The target was translation initiation factor IF-3 from the Parcubacteria group.

Target sequence: MNPKTKINHQIRAKELRVLTDTGENYGVLSLSEALAKAQELGLDLIEISPNAEPPVAKIMDYGKFQYQQSKKLKEAKSRAHVTETKSLQVKIGTSEHDLELKAKNASKWLKEGHRVKINLFLVGRSKYAEMDFKKERLGRVLTLISEEYKIAGEPVKSPKGLTIILERAAKK

Starting nanobody sequence: DVQLVESGGGLVQPGGSLRLSCAASESFFSDKVMAWYRQGPGEQRELVAVILPSGFTLYADSVKGRFTISRDNAKNMVYLLMSNLRPEDTAVYYCNRNVRSPWGQGTQVTVSS

The two are predicted to dock like this:
């Protein structure tokens, strides 16, 4: 929604076209008349169309209005098609079995069209192991992934290790 | 059909050098991460080096500074230049793209001591 919806005494228009939540139309009222009407009903006066002539206001509970607007926004966002970046972690102690499971997950995410971020890093007391030893684990994961992929970025050094990003490759 | 052929192995003295080659079909090789593996007597096959399509390389600690993996994408070739060879480098060397792909026959490297 517009970042700031005006309600009640925040409204500056002199006249408003006033509607209720149930669809009743009170026609064009002065601001004081519109406020009085909202007060009689124990509700809020909400300026829903500030750019109309005259601006349009609705009489309803503001909390209900906010909830309805938040719900509409959430529904629109959930329909958006988004490629995500999925992360997986490879540590010095990762077993062959766990590397295979991670590679299987990476293959699934690539097939679904996601990017896969592989983090090779040290944990706990093992962080003093040589970085080059850890590179073998990255190489191992890369050879275990069965789905075809391309490298989206060269491996980059990070404070905790090495990161590489994979993308779905074109077929074949 | 044959998907890849390793070659270039042989008998060499300690401190010597060899260059291994892996010739692969285009469909096996194109845009793939490629790797060299080795299997010593009575040992499991181990990863030696990995090369990305871009040319970025990753090495096992045991060979870092002595071995160089490279690739020629136009010819579908992968190479392993081995320098300062030691008796413990004695193994059958294999090239592959991932562990689930068919393995070649490998090429024997023997470092006599």
């Amino acid at each position: 929604m517009n970042p700031k919806t005006k309600i009640n005494h925040q409204i500056r228009a002199k006249e408003l076209r006033v509607l209720t939540d149930t669809g009743e139309n009170y026609g064009v009222l002065s601001l004081s008349e519109a406020l009085a009407k909202a007060q009689e009903l124990g509700l809020d006066l909400i300026e829903i169309s500030p750019n109309a002539e005259p601006p349009v206001a609705k009489i309803m509970d503001y909390g209900k209005f906010q909830y309805q607007q938040s719900k509409k926004l959430k529904e629109a966002k959930s329909r958006a098609h988004v490629t995500e970046t999925k992360s997986l972690q490879v540590k010095i102690g990762t077993s062959e079995h766990d590397l295979e499971l991670k590679a299987k997950n990476a293959s699934k995410w690539l097939k679904e069209g996601h990017r896969v971020k592989i983090n090779l890093f040290l944990v706990g007391r093992s962080k003093y192991a040589e970085m080059d030893f850890k590179k073998e684990r990255l190489g191992r994961v890369l050879t275990l992934i069965s789905e075809e992929y391309k490298i989206a970025g060269e491996p980059v050094k990070s404070p905790k290790g090495l990161t590489i990003i994979l993308e779905r490759a074109a077929k074949k | 059909d044959v998907q890849l052929v390793e070659s270039g192995g042989g008998l060499v003295q300690p401190g010597g050098s060899l260059r291994l080659s892996c010739a692969a079909s285009e469909s096996f090789f194109s845009d793939k991460v490629m790797a060299w593996y080795r299997q010593g007597p009575g040992e499991q096959r181990e990863l030696v080096a990995v090369i990305l399509p871009s040319g970025f390389t990753l090495y096992a600690d045991s060979v870092k500074g002595r071995f160089t993996i490279s690739r020629d994408n136009a010819k579908n070739m992968v190479y392993l230049l081995m320098s300062n060879l030691r008796p413990e480098d004695t193994a059958v060397y294999y090239c592959n793209r991932n562990v689930r792909s068919p393995w070649g026959q490998g090429t024997q490297v023997t470092v006599s001591s």

All structures and binding outcomes described here were computed rather than measured.

## Variant 1: S54D

The complex bearing binder substitution S54D was predicted to be looser than with the starting design, which remained the template for further substitutions. In CDR2, S54 had hydrogen-bonded to target E154. The variant could not be placed reliably, but repulsion between aspartate and that glutamate was a plausible cause.

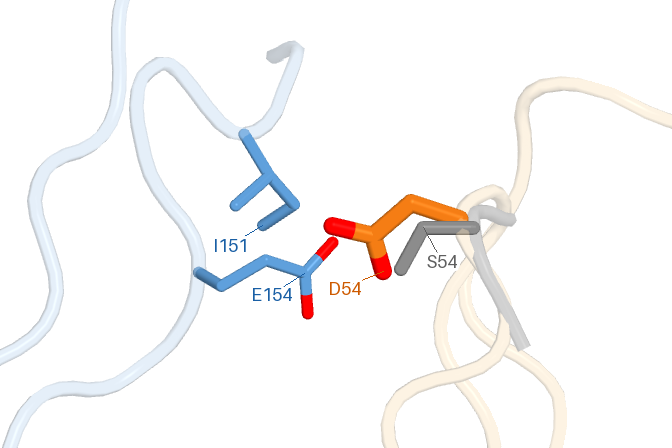
S54D laid onto the template's pose near target I151 and E154, with the old side chain gray, the new one orange and target residues blue. Dashes in these pictures mark polar contacts in a single prediction; the text follows the consensus of the predictions, so the two can differ.

## Variant 2: L52S

For L52S, the computed call was weaker binding than the template. The CDR2 leucine had rested against target I151 and P155. No dependable pose emerged with serine, which was probably too small and polar to cover this hydrophobic patch. L52 stayed.

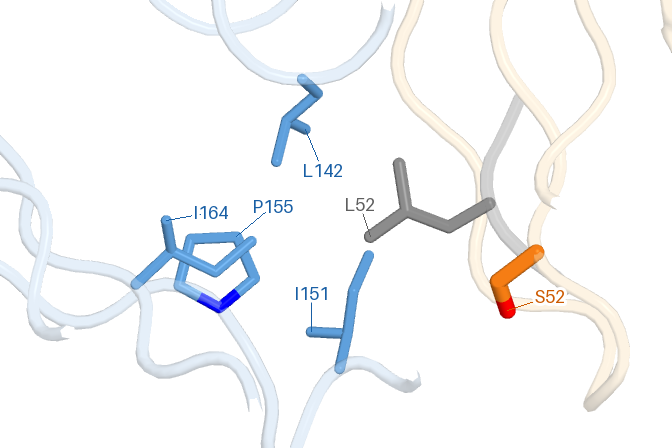
L52S with target L142, I151, P155 and I164.

## Variant 3: K32R/S54R/F56Y

With K32R/S54R/F56Y, predicted affinity increased, and this variant became the template. In CDR1, K32 had only grazed target E148, whereas R32 formed a salt bridge with it. In CDR2, R54 replaced serine's hydrogen bond to target E154 with packing and a salt bridge. Y56 kept phenylalanine's contact with target P155 and added a hydrogen bond to target K135. Each substitution gained a complementary polar partner, so none could be credited alone.

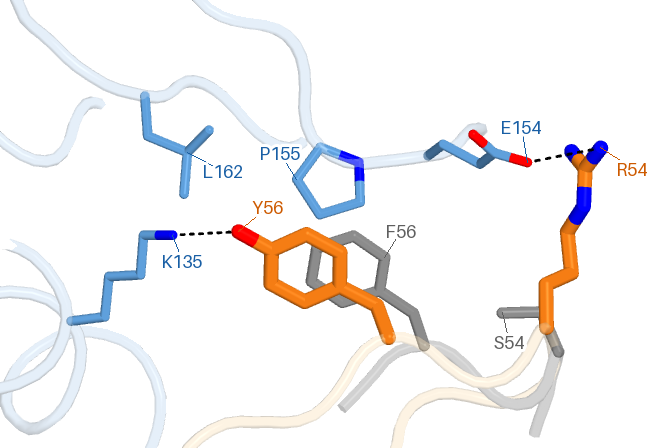
F56Y and S54R with target K135, E154, P155 and L162.

## Variant 4: Y56T/N98H

When it came to Y56T/N98H, modelled binding got worse, and neither substitution was kept. T56 still touched target P155 but exchanged the hydrogen bond to target K135 for one to E154. In CDR3, H98 packed against target T143 and S146, which asparagine had only skimmed. Losing tyrosine's ring and reach may have outweighed that added packing, although the two effects were not separated.

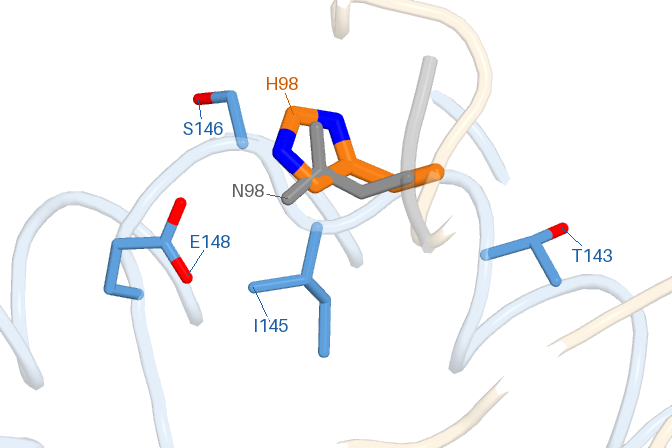
N98H with target T143, I145, S146 and E148.

## Variant 5: R54N/Y56F/R100S

The prediction for R54N/Y56F/R100S placed it below the template, which was retained. N54 lost the salt bridge to target E154 and hardly reached it. F56 lay against target K135 and L162 without tyrosine's hydrogen bond. In CDR3, S100 kept arginine's packing against target S146 and added a hydrogen bond to its backbone. The two lost CDR2 interactions were the likeliest cost.

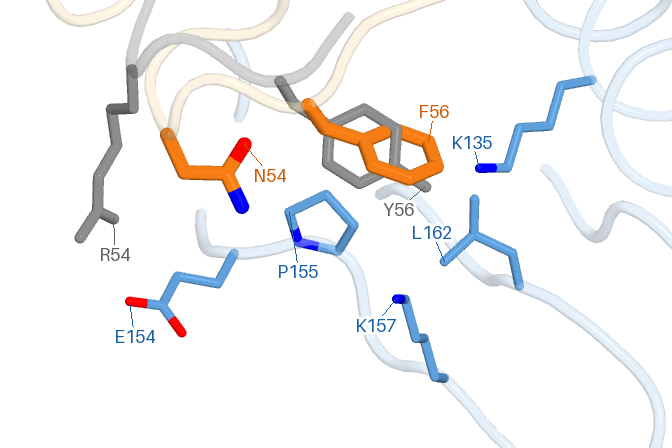
Y56F and R54N with target K135, E154, P155 and L162.

## Variant 6: V33K/R54I/S101K

The bottom line on V33K/R54I/S101K was far poorer predicted binding, so the template stood. There, binder V33 packed against target Y149 and I151, R54 paired with target E154, and S101 only brushed target E148. The variant gave no trustworthy pose. A charge in the hydrophobic contact at position 33 and the removal of one at 54 could both have hurt.

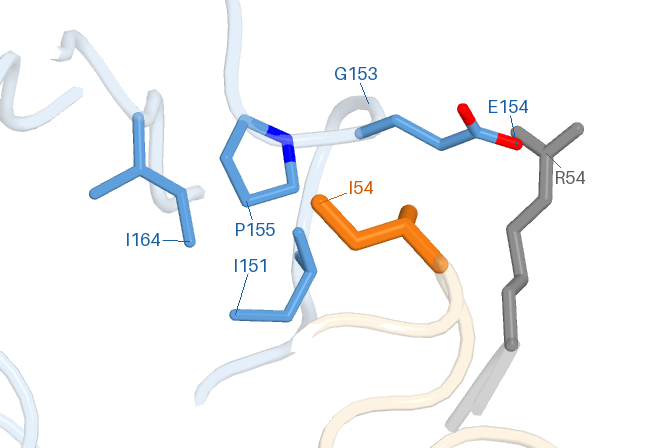
R54I laid onto the template's pose near target I151, E154 and P155.

## Variant 7: L58D

The complex bearing L58D was modelled as looser than the template's, and the substitution was dropped. In CDR2, L58 had lain against K135, L138 and G139 on a target helix. The new contacts could not be established, but the result suggested that nonpolar coverage mattered more here than offering a counter-charge to target K135.

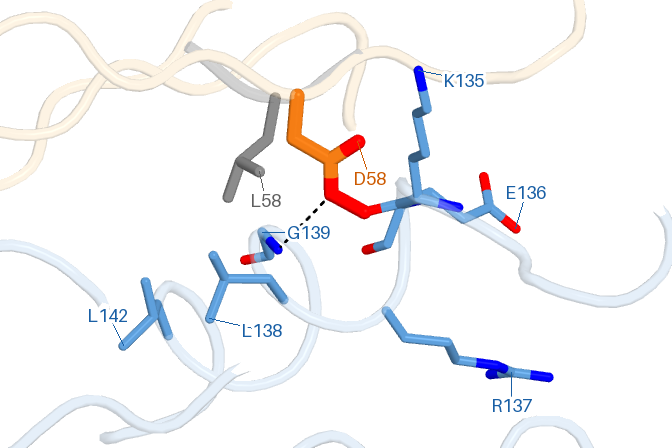
L58D with target K135, E136, L138, G139 and L142.

## Variant 8: L58F/N98K

For L58F/N98K, the computed call was improved binding, and both substitutions were carried forward. F58 covered the same target residues as leucine, K135, L138 and G139, with a broader, aromatic surface. K98 turned asparagine's marginal contacts into packing against target T143 and S146 and a salt bridge with target E148. Either or both could have supplied the gain.

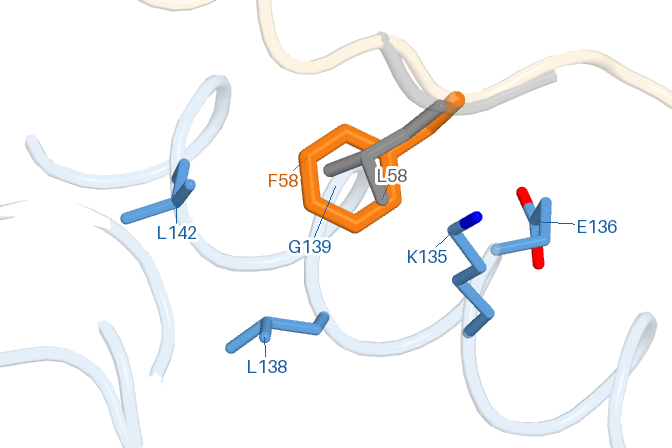
L58F with target K135, L138, G139 and L142.

## Variant 9: R100S

With R100S alone, predicted affinity rose, and serine entered the template. Both side chains made only glancing contact with target S146, so the local contacts did not explain the result. Elsewhere, binder F58 gained packing against target L142, and framework K64 gained packing against target F133 and a hydrogen bond to its backbone. The smaller residue may have let the binder settle better. This also suggested that R100S had not been the liability in variant 5, though the template differed.

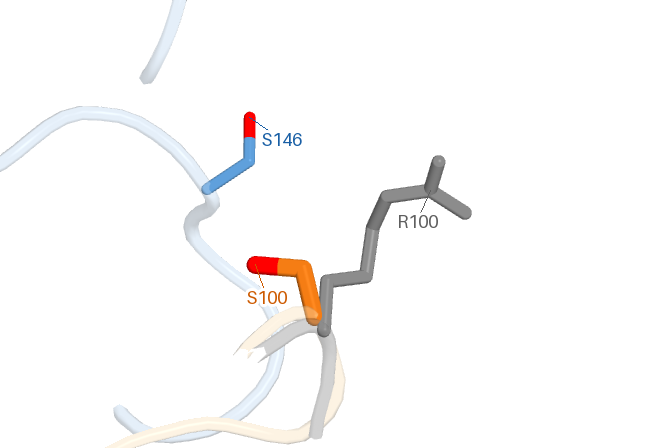
R100S beside target S146.

## Variant 10: V33I

As for V33I, modelled binding got better, and the substitution was kept. In CDR1, valine had contacted target Y149 and I151, whereas isoleucine contacted target L142, T143 and Y149. Binder V50 lost its packing against target T143. The extra carbon seemed to suit a largely nonpolar site by spanning the target's helix and neighboring strand.

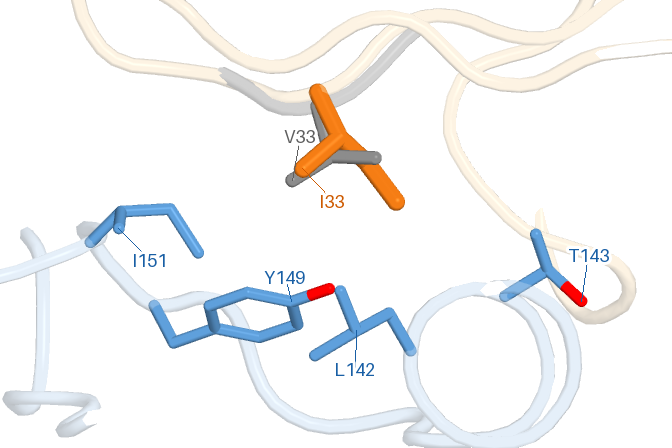
V33I, with the old binder laid onto the new pose, near target L142, T143, Y149 and I151.

## Variant 11: D31R/I33V/F58Q

The prediction for D31R/I33V/F58Q put it far below the template, and it was discarded. No reliable pose was found. In CDR1, D31 had scarcely touched target Y149 and K150. I33V reversed the preceding gain, and F58Q removed the ring covering target K135, L138, G139 and L142. Weakening two hydrophobic contacts was a reasonable explanation, though the role of D31R remained unknown.

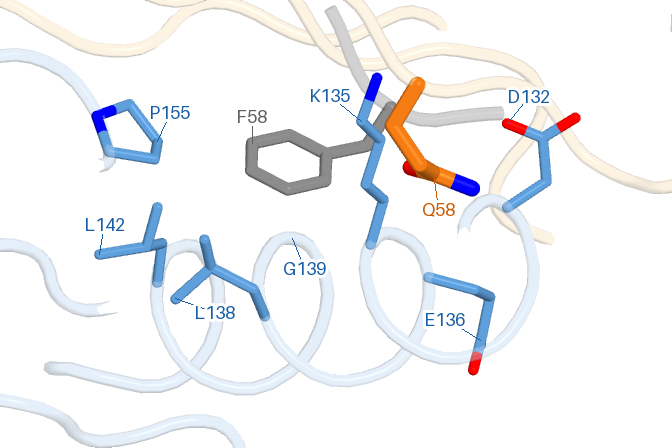
F58Q with target K135, L138, G139, L142 and P155.

## Variant 12: D31R/V50Y/Y59S

The verdict on D31R/V50Y/Y59S was poorer predicted binding, leaving the template unchanged. R31 made a backbone-to-backbone hydrogen bond with target I151 but pressed against the like-charged target K150. In CDR2, Y50 kept valine's contact with target G139, and also packed against target K135 and hydrogen-bonded to its backbone. S59 lost tyrosine's faint contact with target E136.

The pose shifted, bringing binder F58 against target E136 and binder D61 near the like-charged target D132. Binder F28, R32 and I33 lost contacts with target K172, A170 and T143, respectively. Repulsion and displacement may together have outweighed the new hydrogen bonds.

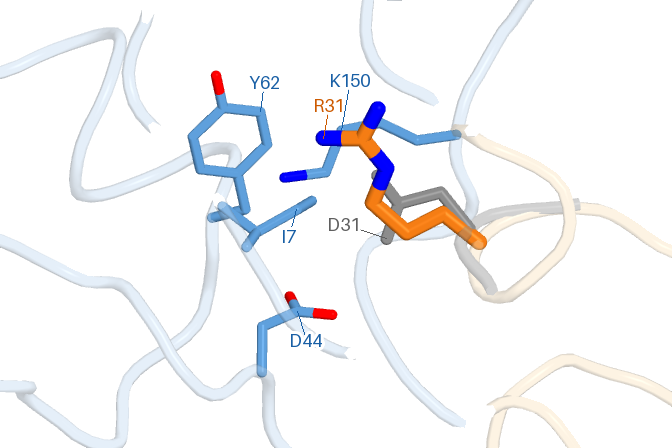
D31R, with the old binder laid onto the new pose, near target I7, D44, Y62 and K150.

## Variant 13: P53M

The complex bearing P53M was expected to be looser than the template's, so proline stayed in CDR2. Methionine kept the contact with target I151 and added P155, while binder V2, S27 and F29 replaced F28 against target K172. However, hydrogen bonds were lost from binder R32 to the target A170 backbone and from binder Y56 to target K135. Proline's rigidity may have held the loop in a more useful shape.

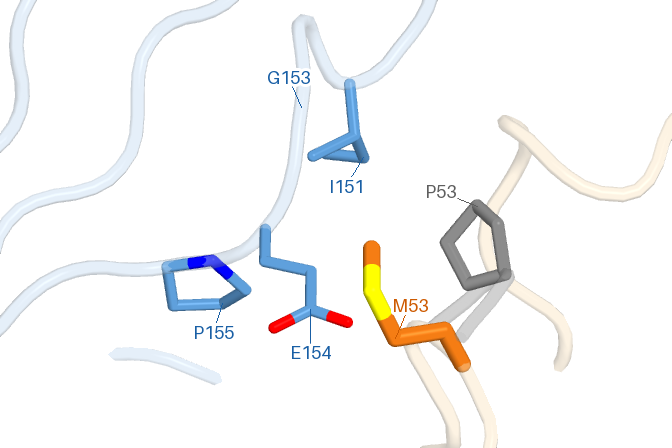
P53M, with the old binder laid onto the new pose, near target I151, G153, E154 and P155.

## Variant 14: S27Y

For S27Y, the computed call was essentially unchanged binding, and the template was retained. In CDR1, serine had just reached target K172, whereas tyrosine lay against target Q69. This apparently peripheral contact brought no clear benefit.

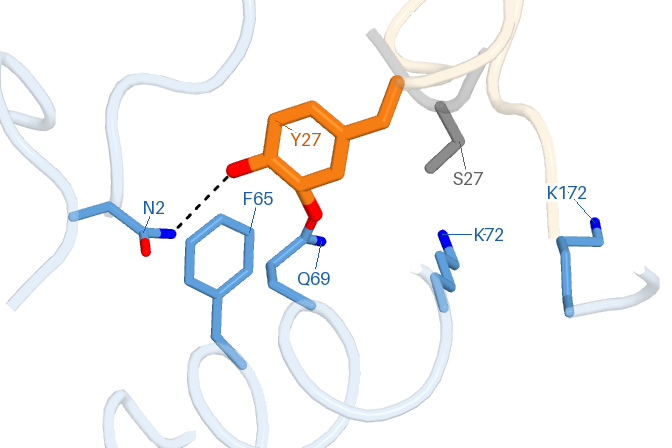
S27Y with target F65, Q69, K72 and K172.

## Variant 15: F58Y

With F58Y, predicted affinity fell far below the template's, and phenylalanine stayed. Y58 still covered target K135, L138 and G139 but lost L142, and the backbone of binder T57 lost its hydrogen bond to target K135. The added hydroxyl was probably poorly accommodated beside the target's leucines, disturbing both the ring and its neighbor.

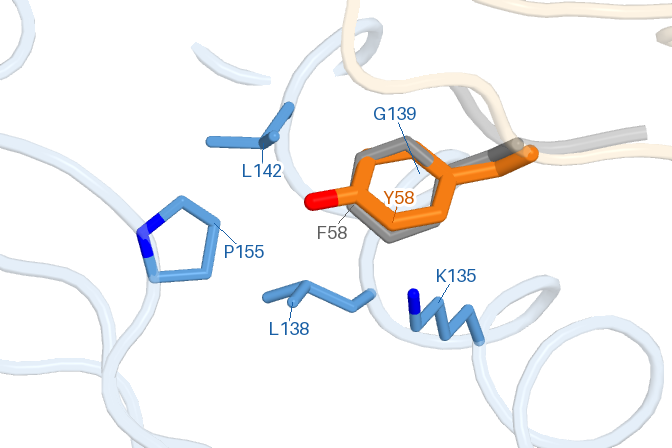
F58Y with target K135, L138, G139, L142 and P155.

## The resulting design

Variant 10 was the best overall, with far better predicted binding than the starting design. It carried K32R/V33I/S54R/F56Y/L58F/N98K/R100S, and its interface was modelled with confidence.

Final sequence: DVQLVESGGGLVQPGGSLRLSCAASESFFSDRIMAWYRQGPGEQRELVAVILPRGYTFYADSVKGRFTISRDNAKNMVYLLMSNLRPEDTAVYYCNRKVSSPWGQGTQVTVSS

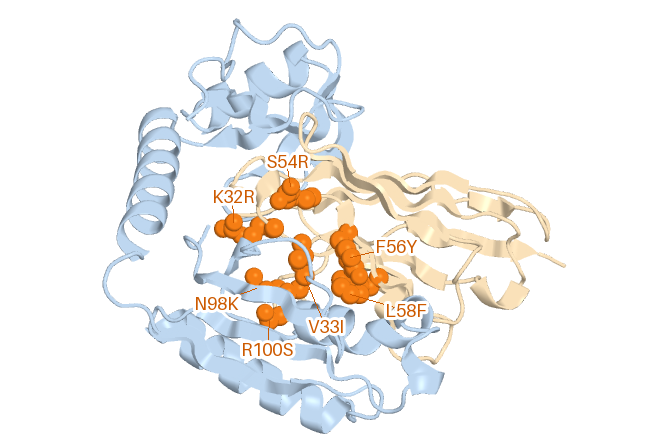
The whole final complex, with the target pale blue, the binder pale orange and side chains that differ from the start as orange spheres.

The predictions favored a hydrophobic center: binder F58 against target K135, L138, G139 and L142, binder I33 against target L142, T143 and Y149, and binder L52 and P53 against target P155 and I151. Single substitutions supported each of these positions, as well as serine over arginine at 100. Binder Y37, L47 and V99 also packed around target T143, with V99 adding a backbone hydrogen bond, but these were never varied.

Around that center, the predictions favored long, basic side chains facing the target's glutamates. Binder R32 and K98 joined R97 in salt bridges to target E148, and R54 lay against target E154, though without its earlier salt bridge in the final model. Binder Y56 supplied a ring against target P155 and a hydrogen bond to target K135. The gains at positions 32, 54, 56 and 98 all came in combinations, so their individual worth remained uncertain.

The predictions argued against aspartate at binder position 54 or 58, serine at 52, methionine at 53 and especially tyrosine at 58. With less certainty, because they were tried only in combinations, they also disfavored lysine at 33, glutamine at 58, a bulky ring at 50, and arginine at 31 beside target K150.